This site on ribosomal RNA small subunit methyltransferase D from Pseudomonadota poses a mixed chemical problem. A binder must cover a loop of nonpolar residues and glycines, where the only polar groups belong to the backbone, while accommodating both acidic and basic side chains around it. All structures and outcomes described here are computed predictions, and none has been tested experimentally.

Target sequence: MNGSGRIRVVGGNLRNSQLEVPDMPGLRPTSDRVRETLFNWLQPVIGGARCLDLYAGTGALGIEALSRGAGMATFVEREPKLAEALKANLARLKVEARVVADDAVRWLKGGGKPFDVVFMDPPFAADAWEEAARWLEEGGWLAADAWIYVESPRGAAFALPAHWLPHRQGQAGEVAYALYRRTPADPLS

Starting minibinder, 65 residues: MSREDWEEEREREREEEREWAYEQFIKRILKQIRRFLEDGDSREEFIRDLRGVLRNYYEYLERNR

The binder lays two helices across target loop P44–G48. On helix 1, W20, A21 and Q24 gather around target P44, R28 hydrogen-bonds to the loop backbone, and K31 pairs with target D116 and D145. Helix 2 runs from target G71, past G47, to Q43.

Round 1 tests E45Q in helix 2, which ranks lower than the starting design. The glutamate only grazes target R50, whereas the glutamine hydrogen-bonds to the backbone of target G71. However, binder N56 loses its bond to the backbone of target R68. That loss, or the removal of a negative charge near R50, may outweigh the gain.

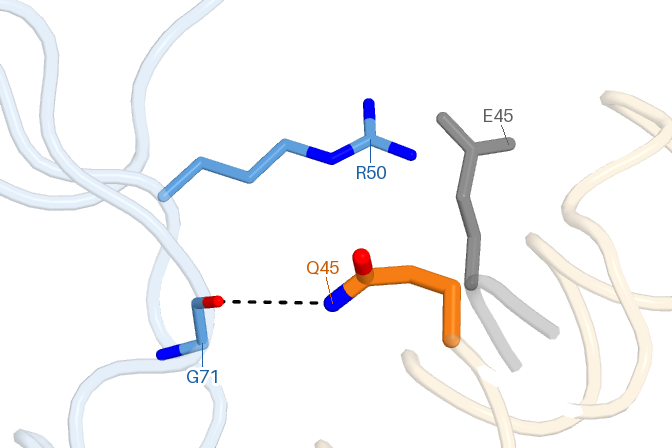
E45Q beside target R50 and G71, with the old side chain in gray, the new one in orange and target residues in blue. Only one of the repeated predictions is pictured each time, with dashes for its possible hydrogen bonds; the discussion ignores those that don't recur across predictions.

In round 2, Q32A and V53I are predicted to be tolerated, without improving on the start. The alanine gives up a marginal contact between helix 1 and target G48. On helix 2, isoleucine rests against target G47 as valine does, so the interface changes little.

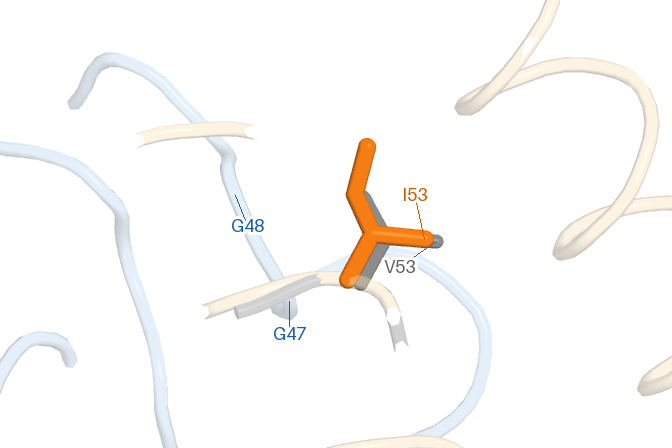
V53I with target G47 and G48.

Predicted affinity decreases in round 3, with R35K in helix 1. Lysine keeps the salt bridge to target D116 and stays close to the positive charge of target R50, but it no longer packs against R50. The likely result is continued repulsion without the contact that offsets it.

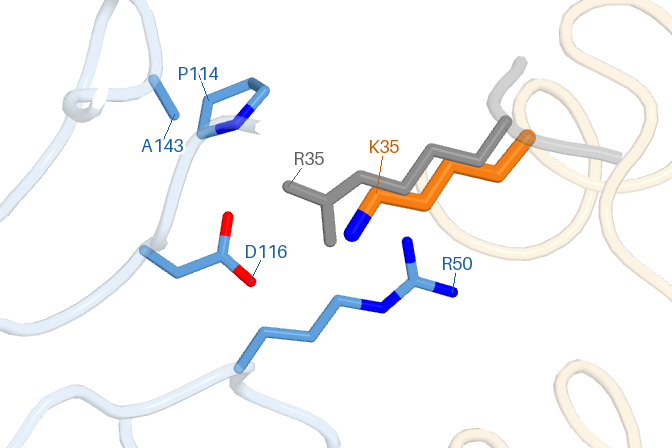
R35K among target R50, P114, D116 and A143.

Round 4 combines R34Y and R48Q, and the design ranks far lower. Binder R48, on helix 2, originally bonds to the backbone of target G71 and lies against G71 and M72, while binder R34 only brushes the target's C-terminus. The variant cannot be placed reliably on the target. Losing R48 is the more plausible cause, although the mutations are not separated.

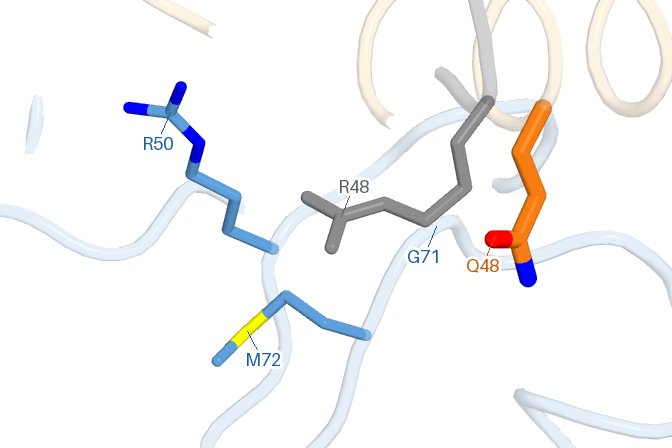
R48Q with target R50, G71 and M72.

Y60V, in round 5, is expected to reduce affinity. The helix 2 tyrosine lies against target Q43, and the valine touches both Q43 and P44. Elsewhere, binder Q24, V53 and N56 lose contacts with target P44, G47 and R68, respectively, which suggests that the helices sit less well in this variant.

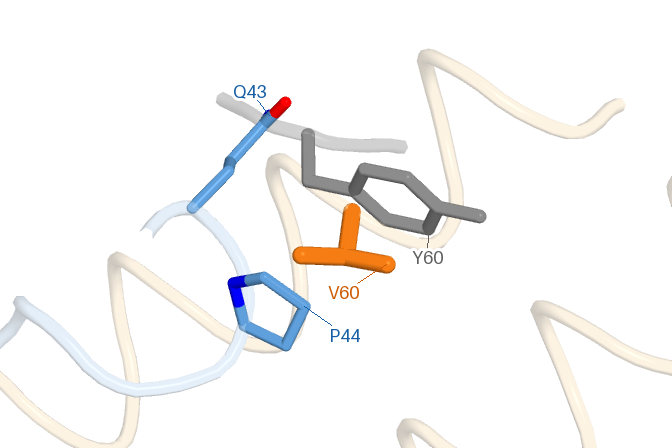
Y60V next to target Q43 and P44.

Round 6 introduces R28P, which is predicted to be severely damaging. The arginine bonds to the backbone of target P44 and G47 and leans on V45, whereas the variant has no dependable binding orientation. Proline cannot donate these hydrogen bonds and probably also distorts helix 1.

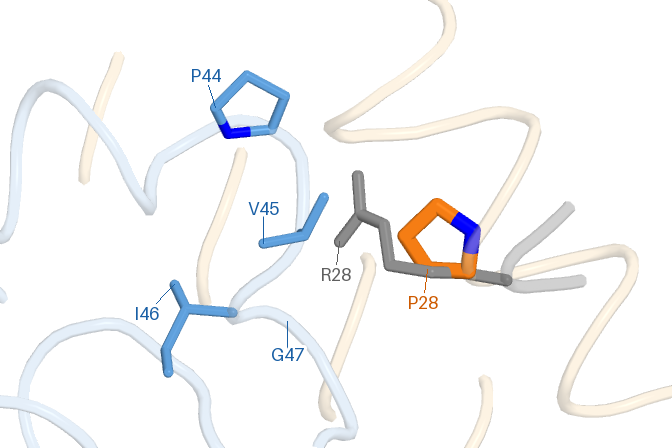
R28P, overlaid on the earlier design's pose, with target P44, V45, I46 and G47.

With V53Q in round 7, predicted affinity falls. Both side chains meet target G47, so the contacts alone do not explain the drop. Since isoleucine is tolerated here in round 2, a nonpolar side chain may suit the glycine surface better than an amide.

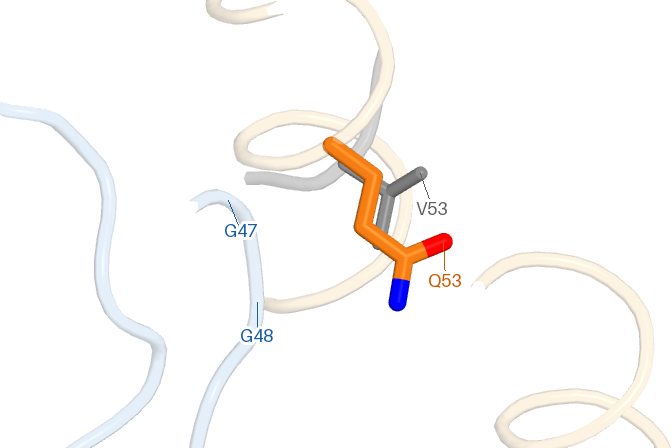
V53Q beside target G47 and G48.

R34H leaves the ranking essentially unchanged in round 8. The arginine's faint contact with target L188 and S189 disappears, suggesting that it contributes little. The starting sequence remains the best design so far.

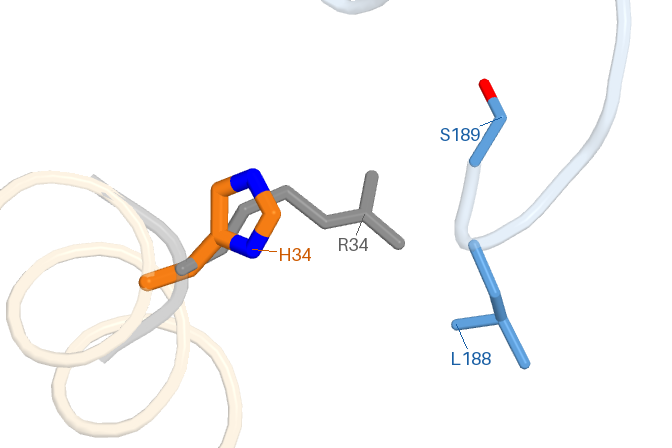
R34H with target L188 and S189.

Round 9 pairs Q24M with R35Y in helix 1, and predicted affinity increases. Methionine covers target P44 and V45 as glutamine does, with a side chain better matched to their nonpolar surface. Tyrosine retains the packing against target R50 that lysine loses, replaces the salt bridge to target D116 with a hydrogen bond, and removes a positive charge beside R50.

In addition, binder D39 gains packing and a salt bridge with target R50, and binder F25 reaches target Q43, although binder N56 leaves target G47. Better nonpolar matching and relief of repulsion could each account for the gain. Both mutations are carried forward.

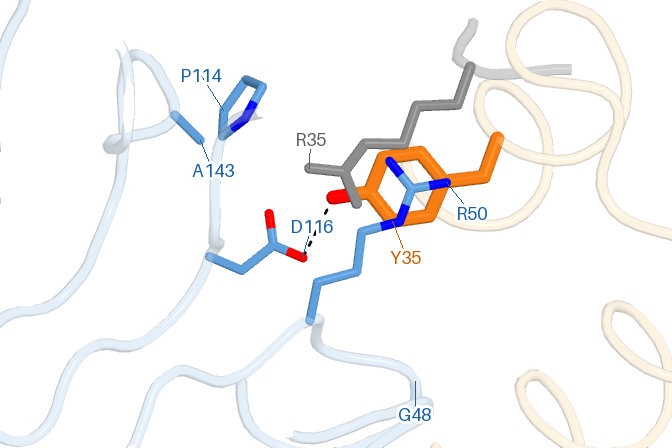
R35Y among target G48, R50, P114, D116 and A143.

In round 10, Q32R with Y60W ranks far below the best design so far. The arginine keeps the glutamine's contact with target G48 and adds a backbone hydrogen bond, but it brings positive charge back toward target R50. Tryptophan extends from target Q43 to P44, while binder F25 and D39 lose their packing against the target. Repulsion, added bulk or both may be responsible.

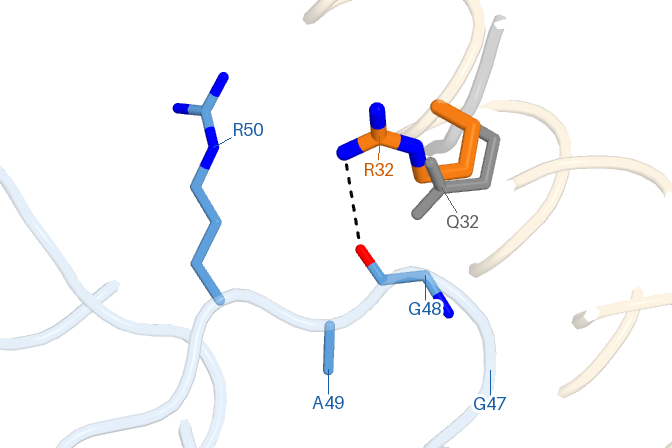
Q32R with target G47, G48, A49 and R50.

Q32M and R63L, tested in round 11, are expected to reduce affinity sharply. Methionine only skims target G47 and G48, where glutamine sits against G48. On helix 2, leucine forfeits the arginine's hydrogen bond to target Q43 and its packing against target N40. New backbone bonds from binder R28 and N56 apparently do not compensate, and either mutation could dominate.

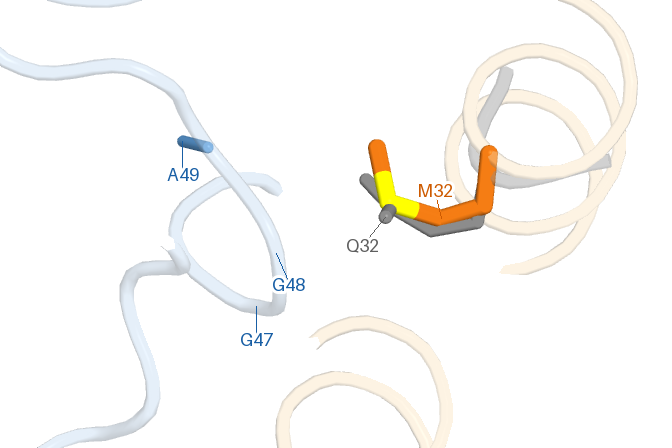
Q32M beside target G47, G48 and A49.

Round 12 brings R28Q and L61Q, a combination predicted to be advantageous. Q28 gives up the arginine's salt bridge to target D116 and contact with A49, but bonds to the backbone of target V45 as well as G47. Binder Q32 also gains a bond to the backbone of target G48. A shorter, neutral donor may fit this loop better. Position 61 makes no persistent target contact in either form, though an indirect effect is possible. Both mutations are kept.

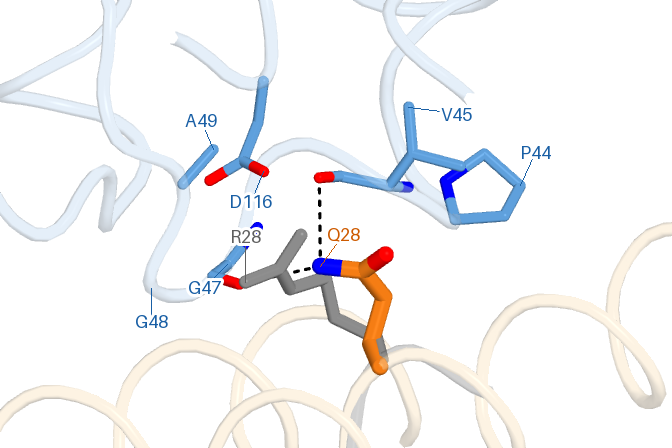
R28Q with target P44, V45, G47, G48, A49 and D116.

Predicted affinity holds steady with L30A and Y60F in round 13, and neither is adopted. Binder position 30 has no lasting contact with the target before or after. Phenylalanine meets target Q43 as tyrosine does, so the hydroxyl appears dispensable.

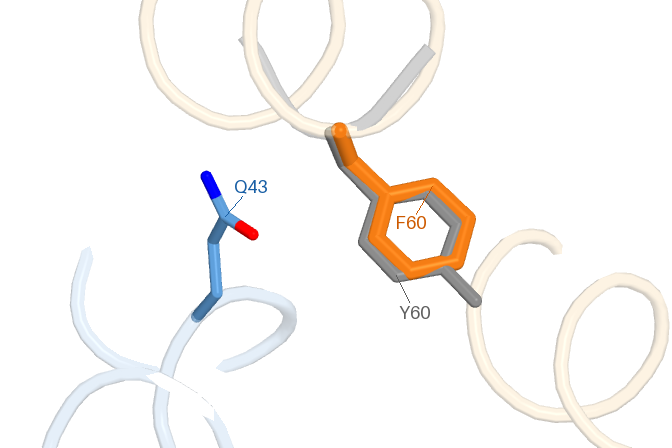
Y60F next to target Q43.

In round 14, F25L ranks higher and becomes the best design so far. The phenylalanine on helix 1 touches target Q43 and P44, whereas leucine has no stable target contact. Instead, binder E59 gains a hydrogen bond to Q43 and binder Y60 reaches P44. Removing the ring may let helix 2 settle more closely on this patch.

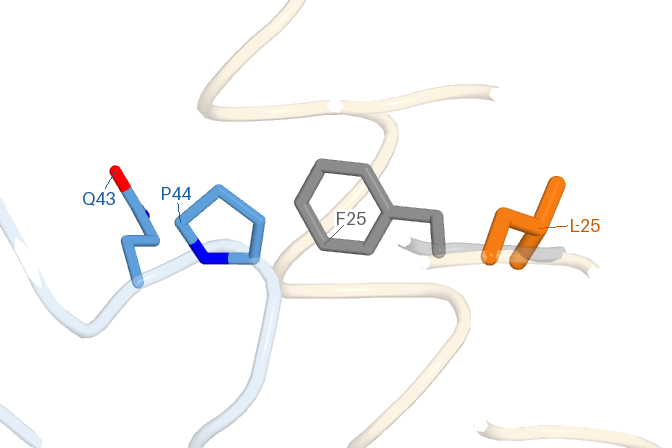
F25L with target Q43 and P44.

Round 15 places D49N and R51E in helix 2, where they are predicted to be tolerated. Asparagine preserves the aspartate's contact with target G48, and position 51 stays out of the interface. Binder R48 loses its bond to the backbone of target G71 at no evident net cost. The pair is not retained.

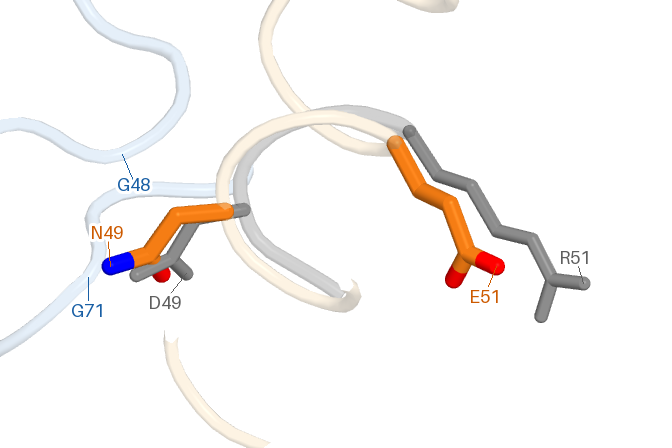
D49N and R51E with target G48 and G71.

G52D and Y60F rank about level with the best design so far in round 16 and are left behind. Aspartate trades the glycine's slight contact with target G47 for packing against target G69, with no apparent benefit. Phenylalanine maintains the tyrosine's contacts with target Q43 and P44.

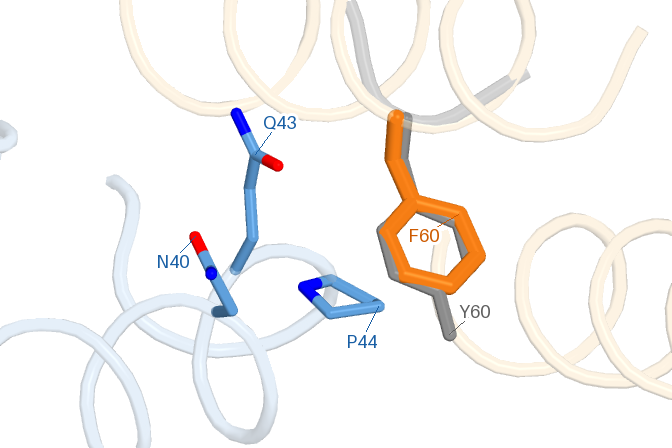
Y60F beside target N40, Q43 and P44.

In round 17, W20F and Y60V leave predicted affinity about the same and are not adopted. Phenylalanine keeps the tryptophan's contacts with target P44, W147 and H167, and valine still meets target Q43 and P44. A salt bridge forms between binder E23 and target R181 as one between binder E17 and target R168 is lost. The cost of Y60V in round 5 therefore seems to depend on the surrounding sequence.

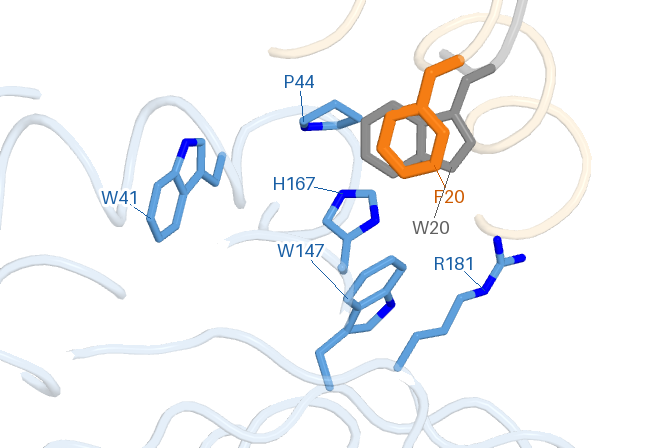
W20F among target W41, P44, W147, H167 and R181.

The best design overall comes from round 14 and carries Q24M, F25L, R28Q, R35Y and L61Q. It ranks far higher than the start, and its interface is predicted with confidence.

Final sequence: MSREDWEEEREREREEEREWAYEMLIKQILKQIRYFLEDGDSREEFIRDLRGVLRNYYEYQERNR

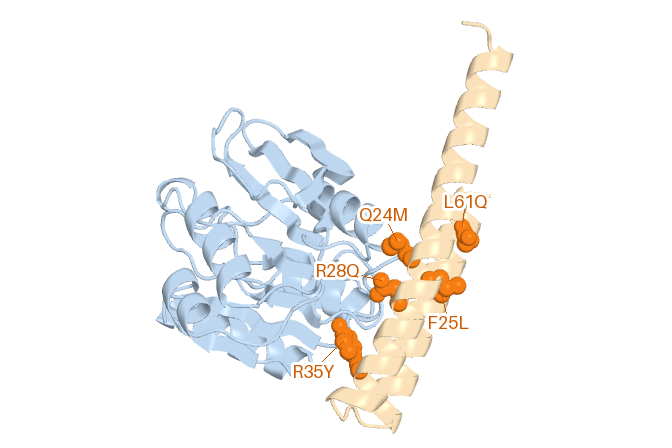
The final complex, with the target in pale blue, the binder in pale orange and side chains that differ from the start as orange spheres.

Overall, the predictions favor nonpolar cover over target P44 and V45, supplied by an aromatic residue at binder position 20, alanine at 21 and methionine at 24. Leucine is preferred to phenylalanine at binder position 25, and valine or isoleucine at 53 suits target G47. Binder position 60 accepts tyrosine or phenylalanine, while valine is tolerated in only one of the contexts tested. Glutamines at binder positions 28 and 32 suit the target loop, although in the final model Q28 retains only its packing against V45, while Q32 bonds to the G48 backbone.

Around this patch, the favored design sets binder K31 against target D116 and D145, Y35 across target R50 and D116, and the acidic D39 and D41 beside R50. Binder E59 and R63 hydrogen-bond to target Q43, while binder R48 and N56 reach the target backbone. The predictions disfavor proline at binder position 28, lysine at 35 and glutamine at 45 or 53. On the less certain evidence of paired mutations, they also argue against adding positive charge near target R50 and against replacing binder R48 or R63.